# Designing a nanobody against a phosphocarrier protein

The target is a phosphocarrier protein from Eubacteriales: MVREKVTIISKEGLHARPADTLIRLANQYASKIEIVCGEDKTINAKSILHVLGAGINCGAEVEVVCEGEDEQEASKRIVQAIKEGLDE

The starting nanobody, numbered sequentially rather than by an antibody scheme, is: QLQLVESGGGLVQPGGSLRLSCEASGFTFRYSFEGWYRQAPGKQRELVAYINDAGIIDYADSVKGRFTISRDNAKNTVYLQMNSLRPEDTAIYYCAKYLLSRGGKDTEYWGKGTPVTVSS

In silico complex, binder last:
């Protein structure tokens, strides 16, 4: 299990474009990938419905949690994509 | 100019089925993703079905197993097959299509909505 904290920098948070980018990337990995919010909210990063429904805003600090055979690669790639703004 | 036209809504009894269609007219685009949203009176609009150009499909938990999204690219049409309808599915259903551009303006297109009423 790999856990990494990262801040959402996308201007309008994890809305349509950043959310679409995130779920496409997350779905490339076999690991379970979750985003944990400070409100005790755990979100399936492979589900657009969960990501959009979470209402995660710009500036939110979240934890990316990856667990599986490719957890190290998944964590590294997802965290970097978030730092780069998820194509925003 | 692009126009989205929803059709297939109406009044249906609980347990019934409807098939919604959303046709894009004007020019042909390869949209990044397309979805069906619904809005019941007094509630926020919610995404219920999603499909993107990578073939990823997802549904709201409340409609999984009952709703199916599909796409016919030759007709520029996306469909929502709604089975086992419940009164809770009563809403105005909107289709949305997104053209996402890195470095350019993201463009989202919305239909005007098609009402669905599930009632005895």
């Amino acid at each position: 299990m790999v856990r990494e904290k990262v801040t959402i920098i996308s201007k309008e948070g994890l809305h349509a474009r950043p959310a679409d980018t995130l779920i496409r990337l997350a779905n490339q990995y076999a690991s379970k990938i979750e985003i944990v919010c400070g409100e005790d909210k755990t979100i399936n990063a492979k589900s657009i419905l969960h990501v959009l429904g979470a209402g995660i805003n710009c500036g939110a600090e979240v934890e990316v949690v990856c667990e599986g055979e490719d957890e190290q690669e998944a964590s590294k790639r997802i965290v970097q994509a978030i730092k780069e703004g998820l194509d925003e | 100019q692009l126009q989205l036209v929803e059709s297939g809504g109406g009044l249906v009894q609980p347990g019934g089925s409807l098939r919604l269609s959303c046709e894009a007219s004007g020019f042909t685009f390869r949209y990044s993703f397309e979805g069906w949203y619904r809005q019941a009176p007094g509630k926020q609009r919610e995404l219920v079905a999603y499909i993107n150009d990578a073939g990823i499909i997802d549904y709201a938990d409340s409609v999984k197993g009952r709703f199916t999204i599909s796409r016919d690219n030759a007709k520029n049409t996306v469909y929502l097959q709604m089975n086992s309808l419940r009164p809770e599915d009563t809403a105005i259903y909107y289709c949305a299509k997104y053209l996402l551009s890195r470095g350019g303006k993201d463009t989202e297109y919305w239909g005007k909505g098609t009402p669905v009423t599930v009632s005895s």

All structures and binding effects here are inferred by computation, not measured.

## Step 1

Would arginine in place of Asp53, together with tryptophan in place of Tyr98, make the nanobody bind any differently from the starting design, which is the first reference?

Prediction: Yes, more weakly. In the reference, Asp53 of CDR2 forms a salt bridge with target Arg24, and Tyr98 of CDR3 rests against target Ala16. The variant cannot be placed reliably on the target. Repulsion between the two arginines is a plausible cause, but this step cannot separate the mutations. Both are dropped.

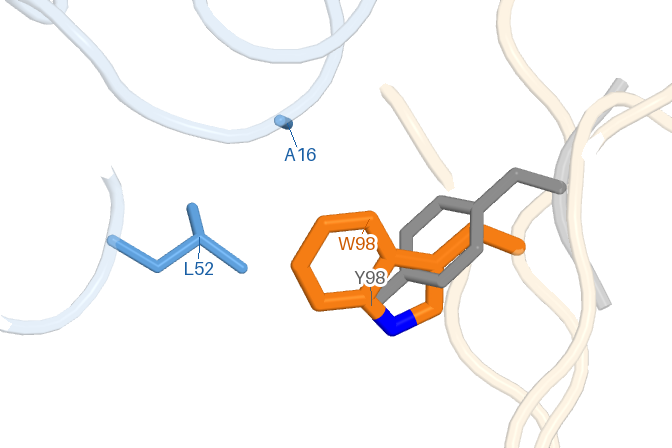
Tryptophan (orange) in place of binder Tyr98 (gray), with target Ala16 and Leu52 (blue). The close-ups each come from a single predicted structure, whose polar contacts are dashed; the discussion ignores those that don't recur across predictions.

## Step 2

Briefly, what does aspartate in place of Ser101 do to binding?

Prediction: Next to nothing. Ser101, in CDR3, hydrogen-bonds to target Arg17 through its backbone, while aspartate makes no lasting contact. That bond appears to contribute little here, and serine stays.

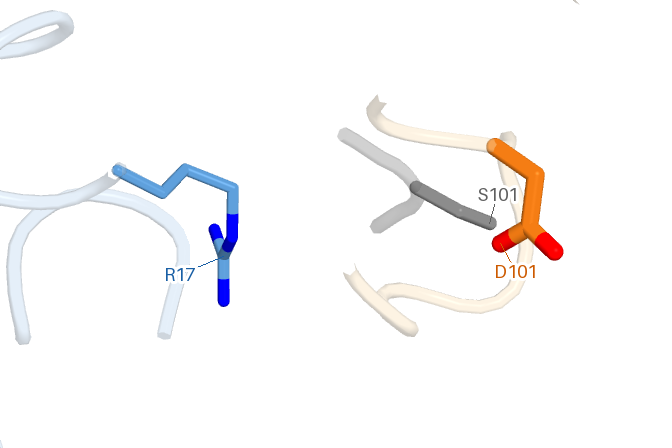
Aspartate in place of binder Ser101, with target Arg17.

## Step 3

In what direction, if any, would aspartate in place of Ile56 move binding?

Prediction: Downward. Ile56 of CDR2 lies against Ile23, Arg24 and Asn27 on a target helix, and with aspartate no dependable complex emerges. A short, charged side chain is probably a poor substitute for a hydrocarbon that fits this patch. Isoleucine is kept.

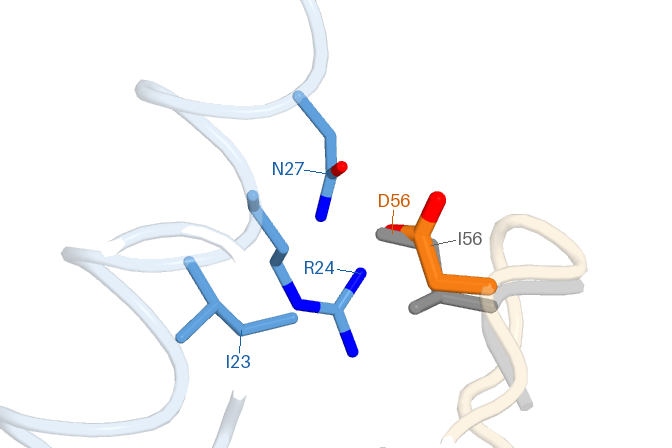
Aspartate in place of binder Ile56, with target Ile23, Arg24 and Asn27.

## Step 4

How, do arginine in place of Tyr31 and asparagine in place of Ser32 change binding?

Prediction: Together they boost it. Tyr31, in CDR1, has no stable partner, whereas Arg31 forms salt bridges with target Asp20 and Asp87 and a hydrogen bond to target Thr21. It also lies against target Arg17 and Arg24, whose like charges the two acids may offset. Asn32 only grazes target Arg24, to which Ser32 made a backbone hydrogen bond.

Elsewhere, binder Leu100 gains a backbone bond to target Arg17, and binder Arg102 nears that arginine while pairing with target Asp87. Binder Phe33, Asn52 and Tyr98 lose some packing. The new polar network may explain the gain, though neither mutation is tested alone. Both enter the reference.

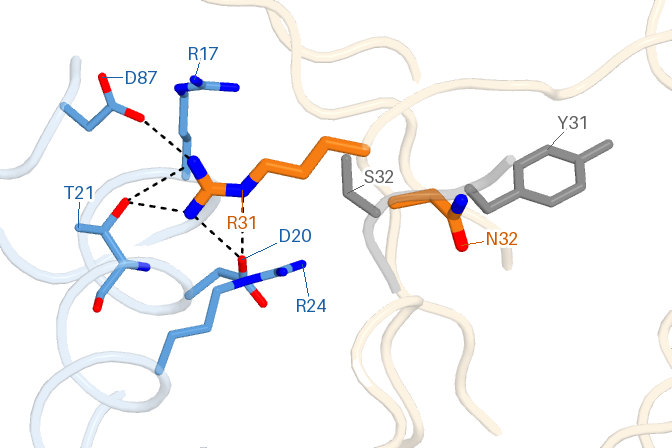
Arginine and asparagine in place of binder Tyr31 and Ser32, with the old binder laid onto the new pose, beside target Arg17, Asp20, Thr21, Arg24 and Asp87.

## Step 5

Do glutamate in place of Asp58 and asparagine in place of Gly103 strengthen binding?

Prediction: No, binding gets weaker. Asp58 of CDR2 nestles against target Ser47, Ile48 and Leu49, hydrogen-bonding to the serine and to the backbone of the other two. Glutamate, one carbon longer, misses the Leu49 bond. In CDR3, Asn103 gives up glycine's faint touch on target Glu88, and Arg102 loses its salt bridge, although Ser101 regains its backbone bond. Glutamate may be too long for the site, but either mutation could be responsible, and neither is kept.

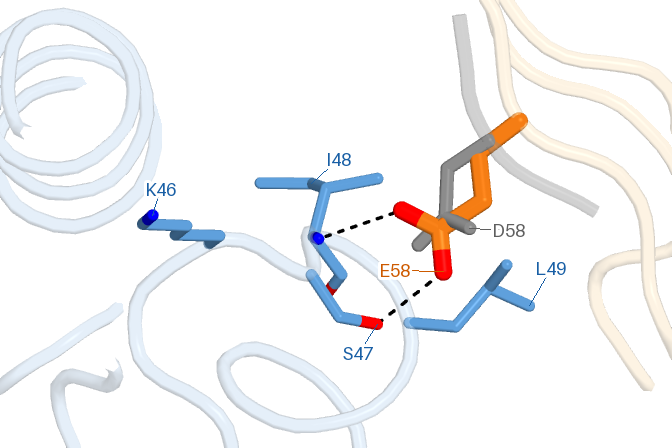
Glutamate in place of binder Asp58, with target Lys46, Ser47, Ile48 and Leu49.

## Step 6

Would lysine in place of Asp58 leave the nanobody binding any differently from the reference?

Prediction: Yes, far more weakly. Aspartate can accept hydrogen bonds from the backbone NH groups of target Ile48 and Leu49, a common arrangement at the start of a helix. Lysine is long, positive and unable to accept them, which may be why no convincing bound structure is found. Asp58 stays.

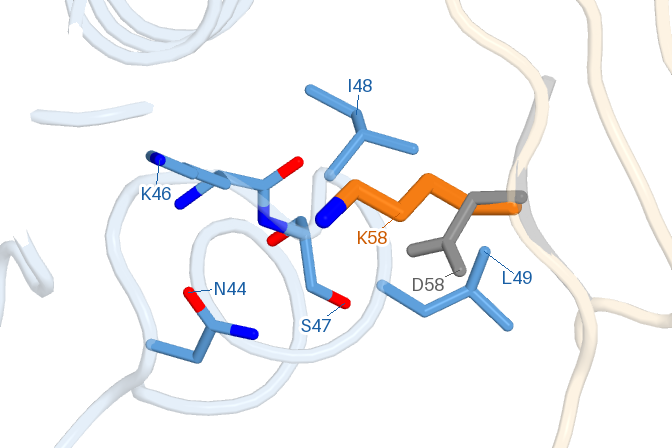
Lysine in place of binder Asp58, laid onto the reference pose, with target Ser47, Ile48 and Leu49 among the residues drawn.

## Step 7

In brief, what does valine in place of Asn52 mean for binding?

Prediction: It impairs binding severely. Asn52 of CDR2 hydrogen-bonds to target Asp20, and the valine variant has no trustworthy placement. Beyond removing that bond, a branched, nonpolar group may sit badly beside the charges of target Asp20 and Arg24. The reference stands.

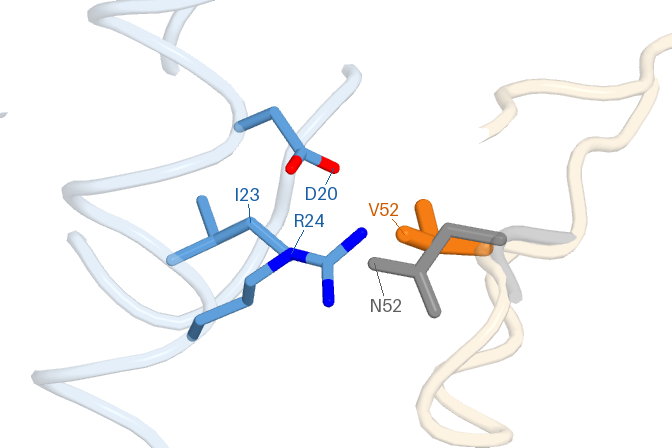
Valine in place of binder Asn52, laid onto the reference pose, with target Asp20, Ile23 and Arg24.

## Step 8

Which way, if at all, would lysine in place of Asp53 shift binding?

Prediction: Sharply downward. The mutation replaces the salt-bridge partner of target Arg24 with another positive charge, and the complex can no longer be modelled with confidence. Because this reversal is made alone, it supports the repulsion suspected in step 1. Aspartate is retained.

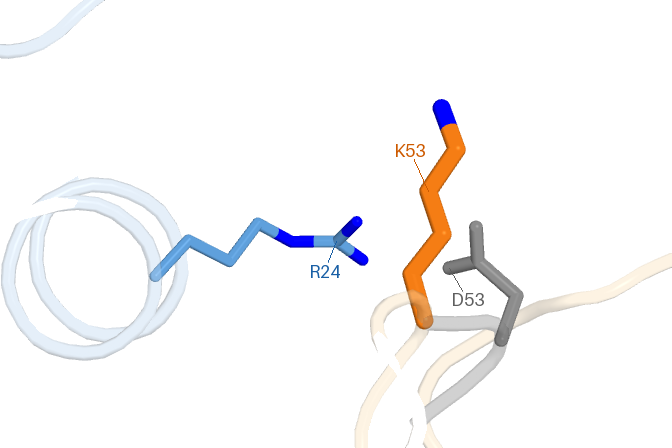
Lysine in place of binder Asp53, laid onto the reference pose, with target Arg24.

## Step 9

Put simply, how does phenylalanine in place of Leu100 change binding?

Prediction: It boosts binding. Leu100 of CDR3 leans on target Arg17 and Asp20 and bonds to that arginine through its backbone. Phenylalanine gives up the bond but touches both residues and target Ala16 too. Binder Asn32 and Ser101 gain backbone bonds to target Arg24 and Arg17 respectively, and binder Phe33 meets target Asp20 again, while binder Arg31 loses some packing and Arg102 its salt bridge. A flat ring may seat the loops better on this helix. Phe100 joins the reference.

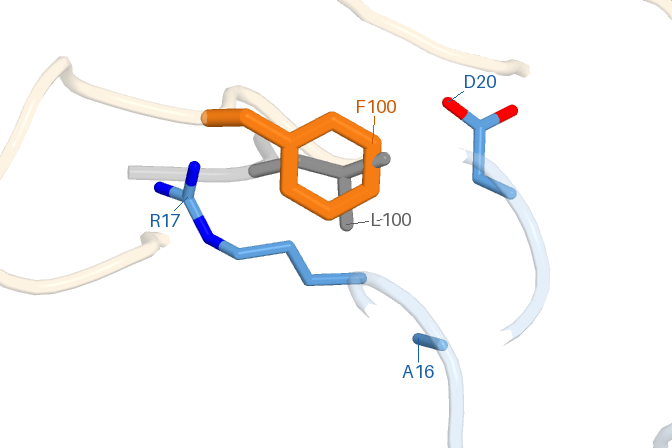
Phenylalanine in place of binder Leu100, with target Ala16, Arg17 and Asp20.

## Step 10

Does tryptophan in place of Phe33 strengthen binding?

Prediction: Yes, it does. Phe33 of CDR1 covers target Ala16 and Asp20, and the larger indole keeps both while reaching target Ile48 and Leu52. Binder Ile56 also picks up contact with target Asn27. The extra nonpolar burial seems to outweigh two losses, the bond from binder Asn52 to target Asp20 and the contact of binder Phe100 with target Ala16. Trp33 is carried forward.

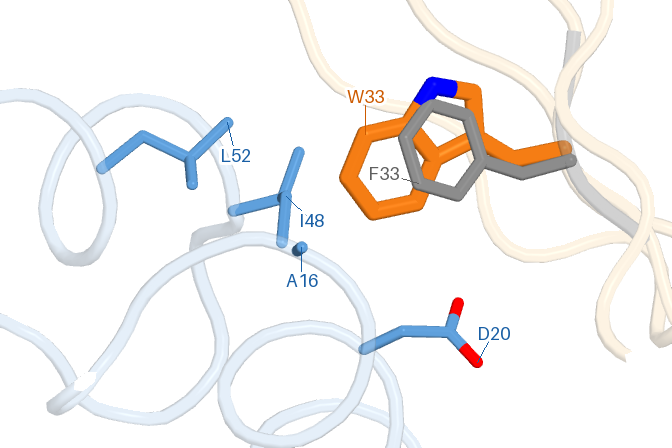
Tryptophan in place of binder Phe33, with target Ala16, Asp20, Ile48 and Leu52.

## Step 11

Would glutamine in place of Gly104 make the nanobody bind any differently?

Prediction: No, essentially no differently. Gly104 of CDR3 just brushes target Arg17, and glutamine finds no steady partner, so it probably faces solvent. Binder Phe100 regains target Ala16 without evident benefit. The reference keeps glycine.

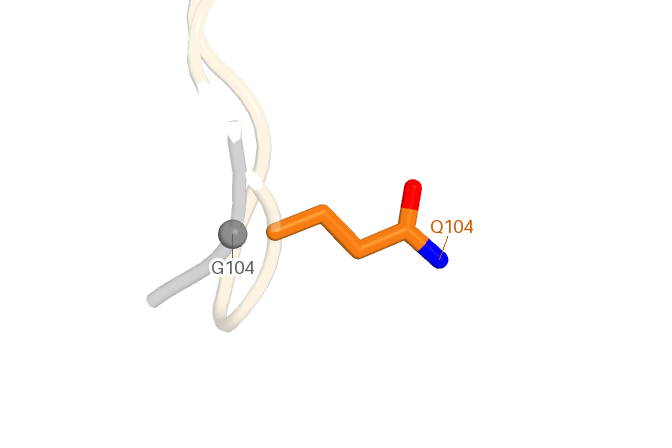
Glutamine in place of binder Gly104, with no target residue near enough to draw.

## Step 12

Briefly, what does threonine in place of Asp58 do to binding?

Prediction: It impairs binding greatly. Where aspartate bonds to target Ser47, Ile48 and Leu49, the threonine variant yields no reliable complex. One neutral hydroxyl presumably cannot stand in for the two charged oxygens of a carboxylate. The mutation is discarded.

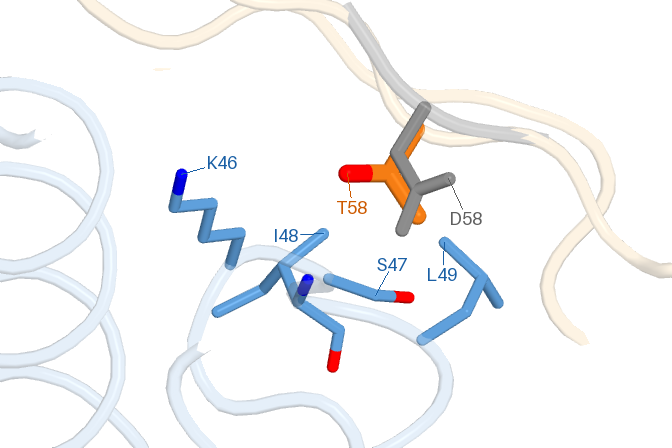
Threonine in place of binder Asp58, laid onto the reference pose, with target Lys46, Ser47, Ile48 and Leu49.

## Step 13

In what direction, if any, would tryptophan in place of Phe100 move binding?

Prediction: Downward. Both rings rest on target Arg17 and Asp20. With tryptophan, however, binder Arg31 loses its salt bridge to target Asp20 and its hydrogen bond to target Thr21, even as binder Asn52 recovers its bond to that aspartate. The bulkier ring may disturb the Arg31 network while reaching nothing new. Phe100 remains.

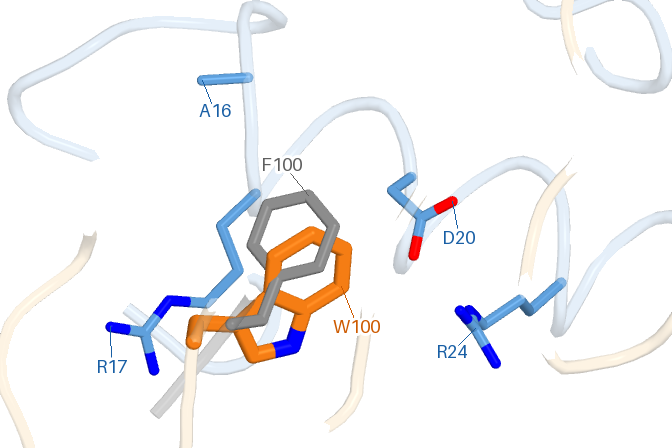
Tryptophan in place of binder Phe100, with target Ala16, Arg17, Asp20 and Arg24.

## Step 14

How, does tyrosine in place of Ser101 change binding?

Prediction: It leaves binding about as it is. Both residues bond to target Arg17 through the backbone, so, as in step 2, the side chain seems to matter little. The reference is unchanged.

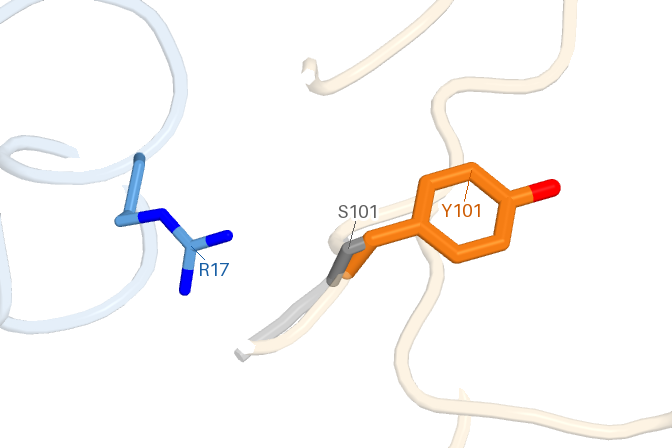
Tyrosine in place of binder Ser101, with target Arg17.

## Step 15

Does tryptophan in place of Ile56 strengthen binding?

Prediction: No, binding weakens. Tryptophan keeps isoleucine's contacts with target Ile23 and Asn27 but not Arg24, and binder Tyr50 parts from target Ile23. Taken with step 3, this suggests that the patch needs a compact shape as well as a nonpolar surface. Ile56 stays.

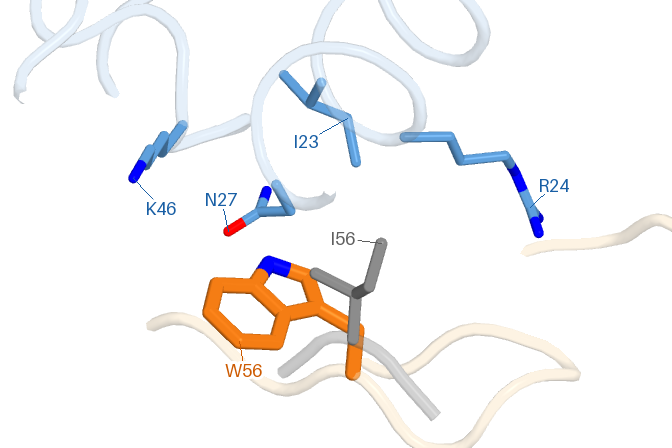
Tryptophan in place of binder Ile56, with target Ile23, Arg24, Asn27 and Lys46.

## Step 16

With Trp33 now present, would leucine in place of Phe100 make the nanobody bind any differently?

Prediction: Yes, more weakly. Leucine keeps the ring's partners, adds target Ala16 and bonds to target Arg17 through its backbone, and binder Asn52 regains its hydrogen bond. Yet binder Asn32 and Ser101 lose their backbone bonds, and binder Asp106 loses its salt bridge with target Arg17. Phenylalanine's advantage may therefore lie in how it positions other residues, and it is kept.

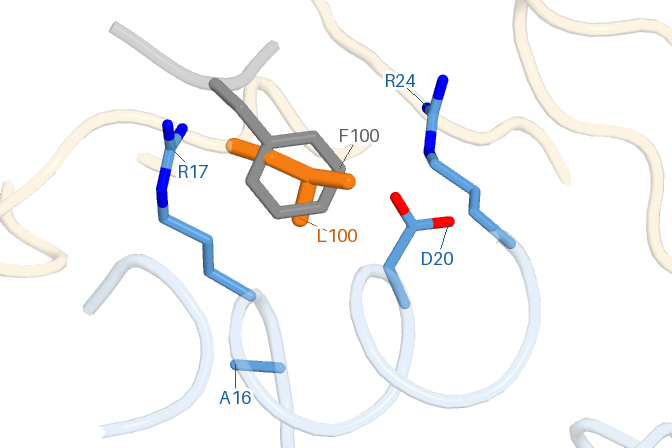
Leucine in place of binder Phe100, with target Ala16, Arg17, Asp20 and Arg24.

## Step 17

In short, what does serine in place of Asp106 do to binding?

Prediction: It impairs binding severely. Asp106 of CDR3 pairs with target Arg17, while the short, neutral serine holds no contact. The backbone bonds from binder Asn32 and Ser101 also disappear, and contacts regained by binder Arg31 and Asn52 do not compensate. The acid probably steadies target Arg17 and balances its charge near binder Arg31. Aspartate is retained.

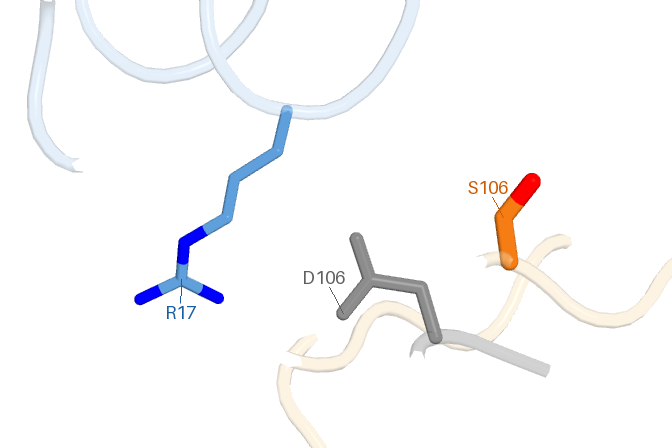
Serine in place of binder Asp106, with target Arg17.

## Step 18

Which way, if at all, would phenylalanine in place of Asn52 and tryptophan in place of Tyr59 move binding?

Prediction: Steeply downward. In the reference's CDR2, Asn52 sits against target Arg24, and Tyr59 only skims target Leu49. No credible bound arrangement emerges for the variant. Another nonpolar residue at position 52 would fit the loss in step 7, but Trp59 may share the blame. Neither is kept.

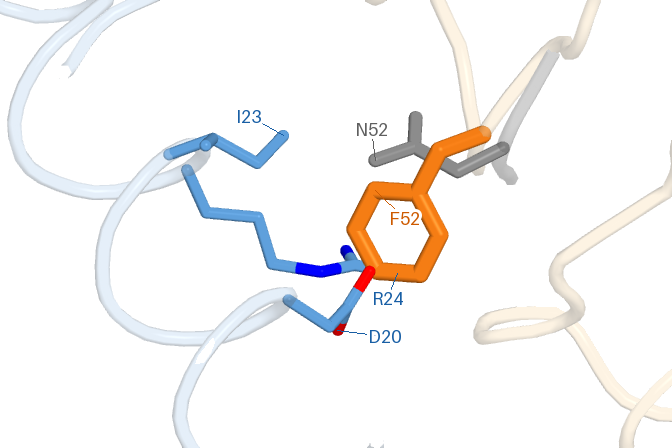
Phenylalanine in place of binder Asn52, laid onto the reference pose, with target Asp20, Ile23 and Arg24.

## The resulting design

The best design is the one reached in step 10, with Arg31, Asn32, Trp33 and Phe100, and it is predicted to bind far better than the start, in a confidently modelled complex.

Its sequence is: QLQLVESGGGLVQPGGSLRLSCEASGFTFRRNWEGWYRQAPGKQRELVAYINDAGIIDYADSVKGRFTISRDNAKNTVYLQMNSLRPEDTAIYYCAKYLFSRGGKDTEYWGKGTPVTVSS

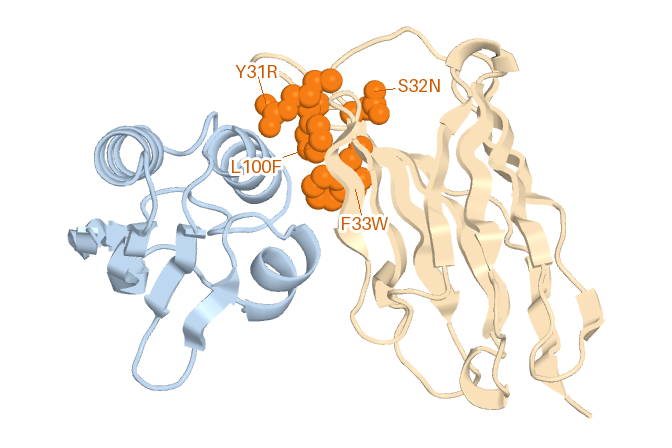
The whole final complex, with the target pale blue, the binder pale orange and the side chains that differ from the start as orange spheres.

## What this target wants from a binder

The predictions favor three aspartates on the binder: Asp53 facing target Arg24, Asp106 facing target Arg17, and Asp58 bonding to target Ser47 and the backbone just beyond it. They also favor binder Arg31 and Asn32, tested only as a pair, with the arginine reaching target Asp20, Thr21 and Asp87.

For packing, they favor tryptophan at binder position 33 to reach target Ile48 and Leu52, phenylalanine over leucine or tryptophan at 100, and a compact nonpolar isoleucine at 56. Small, polar asparagine suits position 52. Binder Leu47 and Tyr50 also line the modelled interface but are never varied, while positions 101 and 104 seem indifferent to the changes tried.

The changes to avoid, on these predictions, are a positive charge at binder position 53, replacement of the aspartates at 58 and 106, a nonpolar side chain at 52, an acid at 56, and a ring as large as tryptophan's at 56 or 100.